Side-chain changes in a minibinder against a GyrI-like protein

Target, a GyrI-like domain-containing protein from Pseudomonadota: MPMSAIERKVLEKEQPILFIRRRLSFADLQRTMGECFGALYGHGQAAGLAIAGLPVARFVSTGPGLWTVDFVMPLAASAESNGEMQMGVLPSGPVAFAVHHGAYDSLSETNAAIEGWIETNGFAVGGPPWESYVTSPGETPDPADWRTEVFWPLKS

Starting binder, 65 residues: MKVSEKEEEKLVYQLIYLGLKYFILLQYYKENGGKDEAIKEAIERIEKMIEELQEEYERFVEEQQ

A model of the two together, with the target as the first chain:
């Protein structure tokens, strides 16, 4: 199956992060992503920050031609902003949640399914969705084995 | 959403997904001293997928002209 069942769950804690926000075209996205994650993780290592996980992408807005995306480094504790790197959180509280399985070409279908589920169940979107990777290093030679957690904040 | 906007959104999700995996695998490969052949092969496959996706996007943009 391309995804788990969609569920409402409550995130008990905010996740501290540093992030870089960019407004980009598709043409710039690959290069900018590499630069942003390189800067975030390089800074985290150099400053001795307690890095708490794999990179996250948060979709602030999606639209024709230009997208606003947060490139996110999770932290075990809050850190100070540094230049373009902003301190923030991934929110606590209710989310619509699913695990996307396998092929990258169906990820948009997972997000569309969660958005439809939110409407059908009488909830409202409460903030920008984000994606977090679950697959550990060394387990990813076949894209069909990849797993991505997808979170959509809900209004309380 | 128009059909063309849905296609563009699909391509953006695909590129972000592949780009995140690419970054993660590159970091893992470097941390392992550049010795893991299976990870090297996975990186090479993702590079090819990204190239194909960029070509697909270029064709999509040309068709909207």
């Amino acid at each position: 199956m391309p995804m788990s069942a969609i569920e409402r769950k409550v995130l008990e804690k905010e996740q501290p992060i540093l992030f870089i926000r960019r407004r980009l075209s598709f043409a710039d996205l690959q290069r900018t992503m590499g630069e942003c994650f390189g800067a975030l993780y390089g800074h985290g290592q150099a400053a001795g920050l307690a890095i708490a996980g794999l990179p996250v992408a948060r979709f602030v807005s999606t639209g024709p031609g230009l997208w606003t995306v947060d490139f996110v480094m999770p932290l075990a504790a809050s850190a100070e902003s540094n230049g373009e790197m902003q301190m923030g959180v991934l929110p606590s509280g209710p989310v619509a949640f699913a695990v996307h399985h396998g092929a990258y070409d169906s990820l948009s279908e997972t997000n569309a399914a969660i958005e439809g589920w939110i409407e059908t169940n009488g909830f409202a979107v409460g903030g920008p969705p984000w994606e977090s990777y679950v697959t550990s290093p060394g387990e990813t030679p076949d894209p069909a084995d990849w797993r991505t957690e997808v979170f959509w904040p809900l209004k309380s | 959403m128009k059909v063309s906007e849905k296609e563009e959104e699909k391509l953006v999700y695909q590129l972000i997904y592949l780009g995140l995996k690419y970054f993660i695998l590159l970091q893992y490969y470097k941390e392992n001293g550049g010795k893991d052949e299976a990870i090297k092969e996975a990186i090479e496959r993702i590079e090819k997928m990204i190239e194909e996706l960029q070509e697909e996007y270029e064709r999509f943009v040309e068709e909207q002209q």

The site ran from a largely hydrophobic patch (target F26, L29, M33, F37, F59, W67), across P55–A57, to Y104, Y133, P137 and W146. The binder's helix 1 made most of the contacts, with support from helix 2. All structures and binding outcomes here were computed, not measured. Each candidate was built on the current lead, the best design up to then; changes always refer to the binder.

What E5L/K10R/L15Y/L18I did to predicted binding was weaken it. All four helix 1 positions kept their partners, with Y15 also reaching target Q30 and I18 target W146. Binder I50 lost Q30, but the contacts offered no clear explanation.

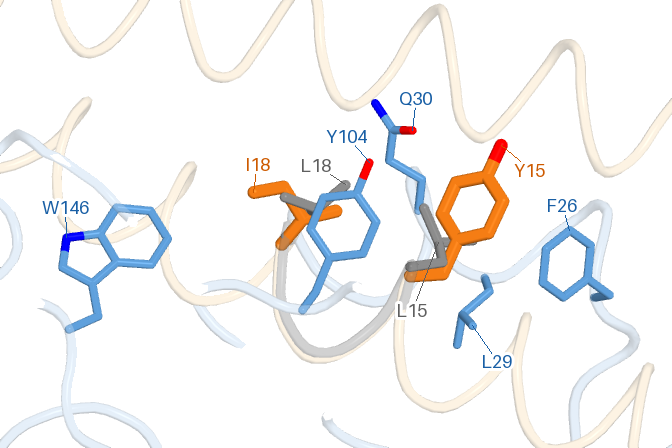
L15Y and L18I near target F26, Q30, Y104 and W146, with old side chains gray, new ones orange and target residues blue. These views use one predicted model apiece and draw its polar contacts as dashes; the text follows the consensus of the predictions, so the two can differ.

Taken as a set, E8I/Q14T/Y17V/L20G appeared to disfavor binding in the model. Binder positions 8 and 17 lost hydrogen bonds to the target backbone at G65 and G102. Glycine, lacking a side chain and poor at forming helices, only grazed target F37 and P55, where L20 had nestled. Any of these losses could have contributed.

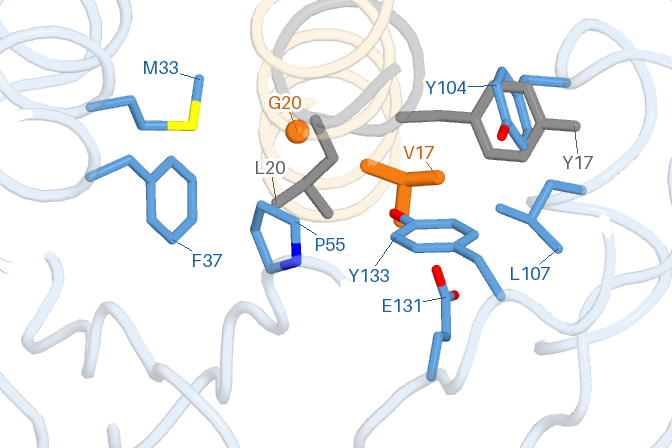
Y17V and L20G near target F37, P55, Y104 and Y133.

Carrying E8L/F23M, the binder was predicted to bind far worse than the current lead, and could not be placed reliably. Binder E8 had bonded to the target's G65 backbone, while F23 had lain against target F37, G38, Y41 and P55. Flexible methionine may have replaced that ring poorly.

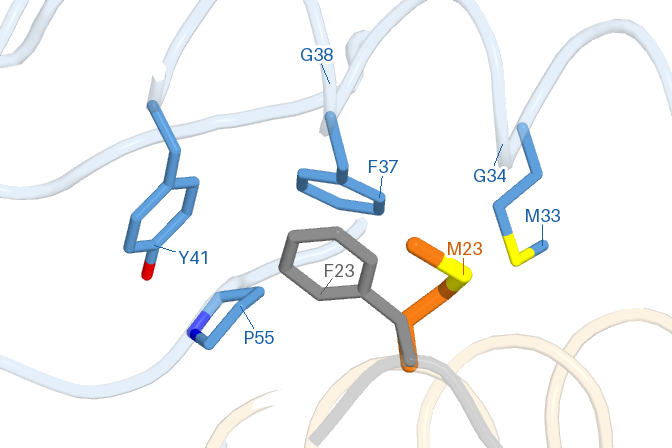
F23M near target F37, G38, Y41 and P55.

With Y13K/Y17I, predicted binding came out about equal to the current lead's. Binder K13 kept target F59 but let go of S108 and N111. Binder I17 touched target L107 and E131, without the tyrosine's hydrogen bonds. The two rings seemed replaceable as a pair, but the lead stayed unchanged.

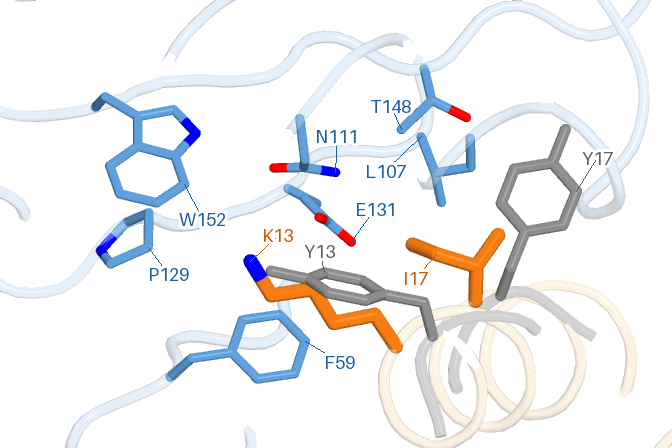
Y13K and Y17I near target F59, L107, N111 and E131.

The modeled complex suggested that Y17F/L53G loosened binding. Binder F17 stayed against target Y104 and L107 but had no hydroxyl for the G102 backbone. Since the previous candidate had tolerated losing that bond, the likelier cost was G53 in helix 2, which gave up leucine's contact with target F26.

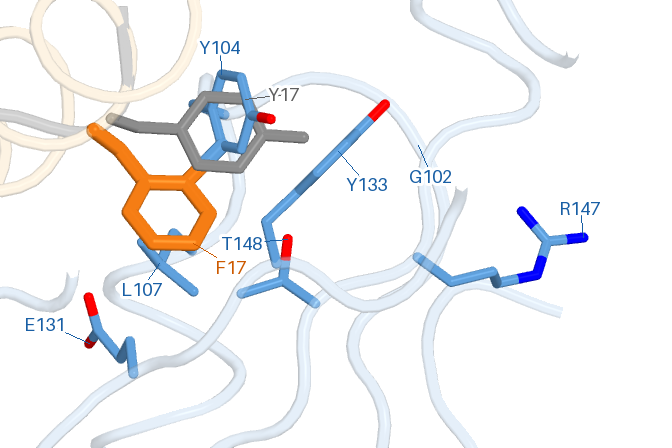
Y17F near target G102, Y104 and L107.

When L11I/R45N was introduced, the computed verdict was severe impairment, with no trustworthy placement. Binder L11 had touched target F26, and R45 had bonded to the target's P141 backbone. Asparagine may have been too short for that reach, and both replacements suit helices less well.

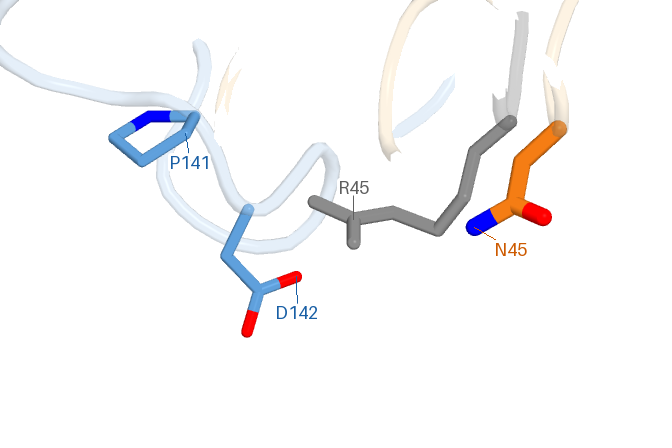
R45N near target P141 and D142.

What G19L/A42Q did to predicted binding was strengthen it. In helix 1, G19 had only brushed target M33, whereas leucine met L29, Q30 and M33, apparently filling a hydrophobic gap. In helix 2, Q42 traded alanine's contact with target P141 for P143 and a hydrogen bond to Y104. Either could have helped, and both passed into the new lead.

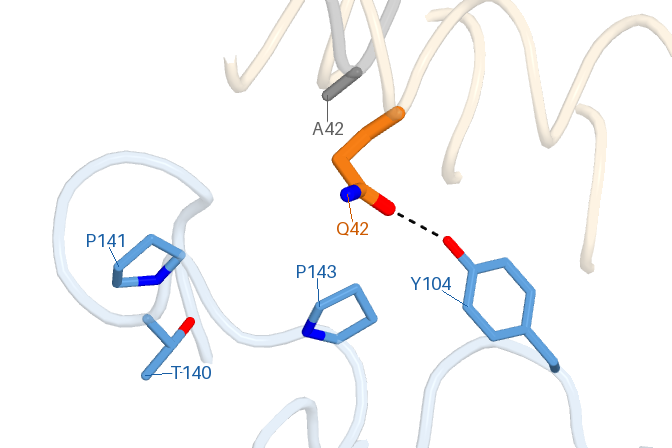
A42Q near target Y104, P141 and P143.

Taken together, K6L/L19F/R45F/Y57K appeared to disfavor binding strongly in the model. Binder position 6 lost a salt bridge to target E115, and F19 lost target L29, perhaps fitting the gap less well than leucine. Binder F45 moved from target Y104 to P143, while K57 still touched target F26. No single cause could be separated out.

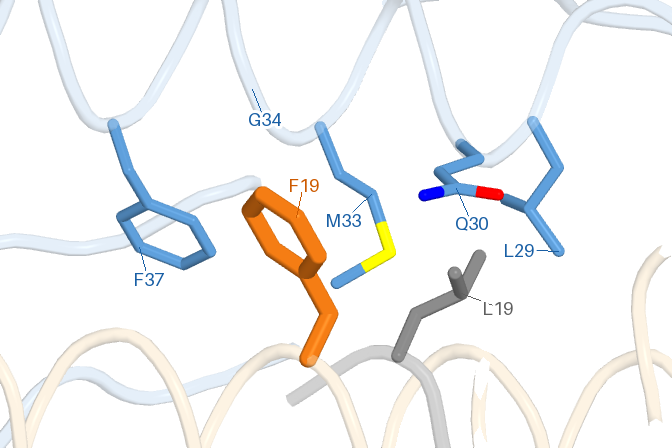
L19F near target L29, Q30 and M33.

Carrying E5P/I16A, the binder was expected to bind worse than the current lead, and its position shifted. Binder I16 had sat among target L29, F59 and V69; alanine reached only F59, probably leaving a hydrophobic hollow. Proline lost a marginal contact with target P64 and may have disturbed the start of helix 1.

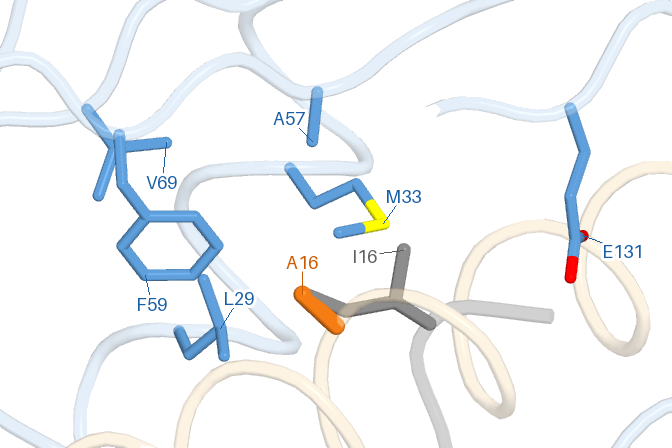
I16A near target L29, F59 and V69.

With E8S/L25M, predicted binding came out weaker than the current lead's. The short serine lost glutamate's hydrogen bond to the target's G65 backbone and merely grazed W67. Binder M25 kept target P137 but lost W146, suggesting that branched leucine fitted there better.

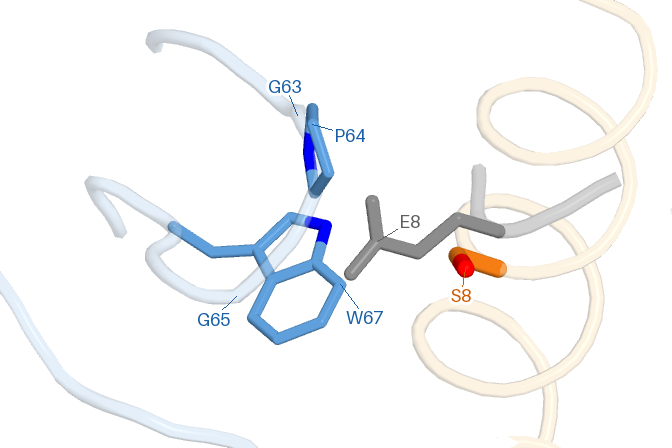
E8S near target G65 and W67.

The modeled complex suggested that L20N/F23Y tightened binding. Binder N20 stayed beside target M33 and F37 while hydrogen-bonding to the backbone of P55 and A57, something leucine's side chain cannot do. Binder Y23 lay against target G34, F37 and P55, where F23 had by then touched M33 and G34. The binder shifted, bringing its E9 and V12 onto target F59 and losing the G65 bond. The pair was carried forward.

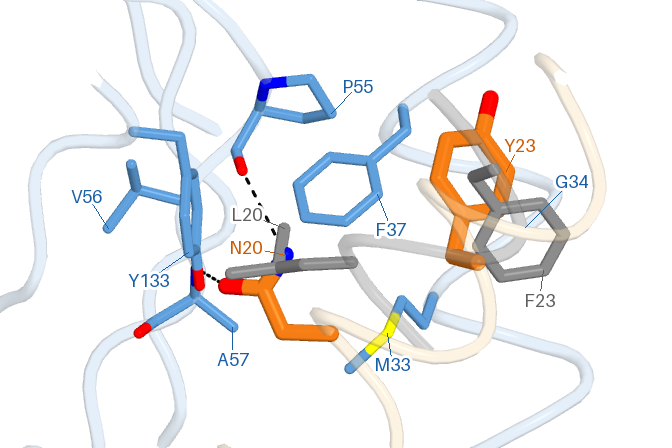
L20N and F23Y near target F37, P55 and A57.

When I16M/I24P/L25N/I46N was introduced, the computed verdict was severe impairment, and the binder's placement became uncertain. All four positions had made hydrophobic contacts, including binder I24 with target L54, P55, Y133 and P137. Proline probably disrupted helix 1, while asparagine at 25 and 46 replaced nonpolar side chains that had met target Y104.

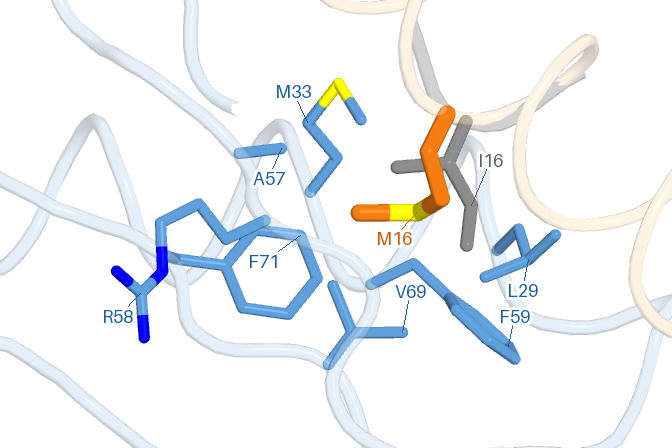
I16M, overlaid on the current lead's pose, near target L29, F59 and V69.

What Y23L/I39L did to predicted binding was weaken it greatly. Binder L23 touched only target M33, abandoning the tyrosine's G34, F37 and P55. In helix 2, position 39 moved from target P137 to W146. Alongside the earlier F23M candidate, this suggested a need for a ring at 23, though neither change was tested alone.

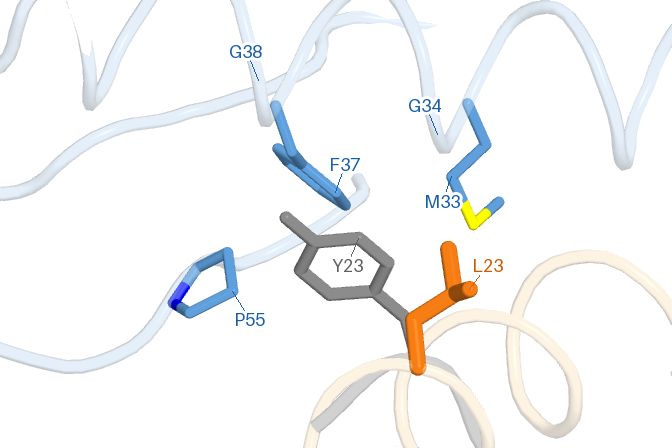
Y23L near target M33, G34, F37 and P55.

Taken as a group, Y13K/Q14K/Y17I/K21G appeared to favor binding in the model. Binder I17 settled against target L107, S108 and N111, where the tyrosine had shifted to R58 and P129. Binder K13 kept target F59 but lost a hydrogen bond to E115, and K14 skimmed target S108. Binder G21 gave up a salt bridge to target E131, perhaps making room as binder I24 gained target Y104. Y13K/Y17I had been neutral earlier, so the gain may have depended on the other changes or the altered lead. All four were kept.

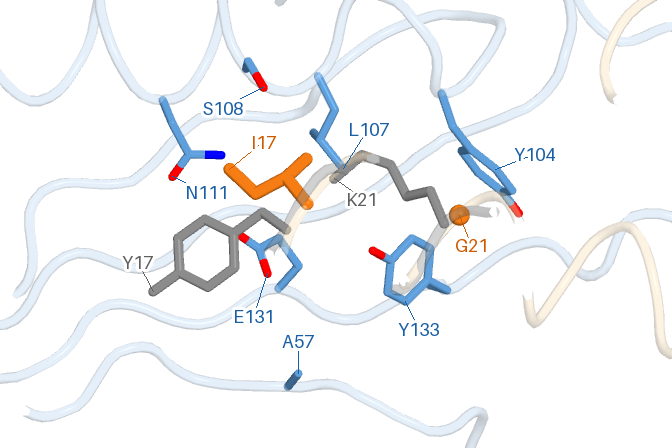
Y17I and K21G near target L107, S108, N111 and E131.

Carrying L15Y/I17E/Y28F/I46V, the binder was predicted to bind like the current lead, which was retained. Binder E17 hydrogen-bonded to target N111 and the S108 backbone but sat near the like-charged E131, effects that may have canceled. Binder Y15 kept target F26 and L29, F28 added target L54 and S136, and V46 lost target Y104.

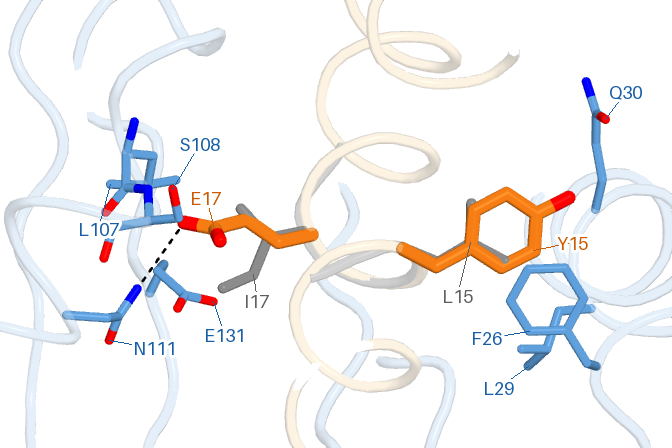
I17E and L15Y near target F26, L29, S108, N111 and E131.

With Y28F/L53V, predicted binding came out about equal to the current lead's, and neither change was adopted. Binder F28 again added target L54 and S136 to P137 and G138, and V53 met target F26 more closely than leucine had. The extra contacts brought no evident benefit.

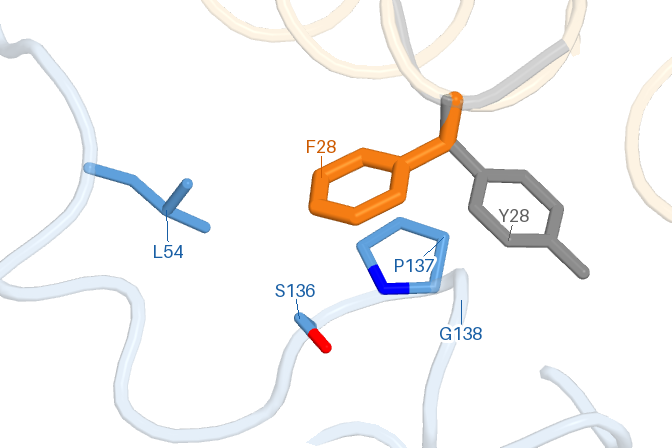
Y28F near target L54, S136, P137 and G138.

The best design carried Y13K/Q14K/Y17I/G19L/L20N/K21G/F23Y/A42Q. It had a confidently modeled interface and was predicted to bind far better than the start.

Final binder: MKVSEKEEEKLVKKLIILLNGYYILLQYYKENGGKDEAIKEQIERIEKMIEELQEEYERFVEEQQ

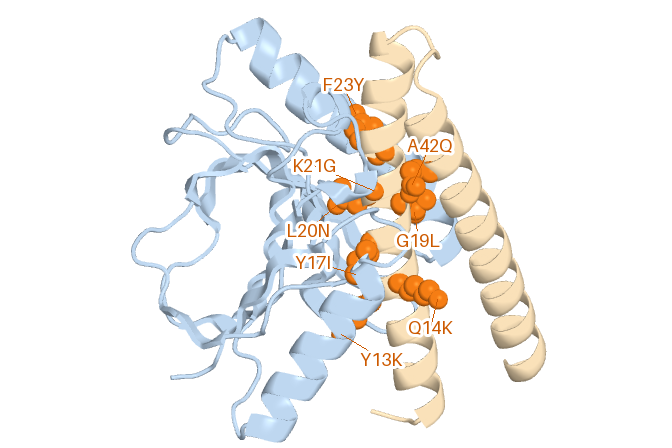
The final complex, with the target pale blue, the binder pale orange and side chains that differ from the start as orange spheres.

Although changes were never tested singly, the predictions favored a mostly hydrophobic helix 1 face with a polar anchor. That meant isoleucine at binder 16 against target L29, F59 and V69, leucine at 19 beside target M33, asparagine at 20 bonding to the target's P55 and A57 backbone, and an aromatic ring at 23 against target F37. Binder I24 and L25 covered target Y104 and P137, while helix 2 supplied Q42 near target P143 and R45 paired with target D105. Binder positions 13, 15, 17 and 28 allowed some variety.

The predictions disfavored sets that shrank binder 16, stripped the side chain from 20 or 53, removed the ring at 23, put proline in helix 1, or replaced E8, L25 or R45. Added contacts did not by themselves ensure better predicted binding.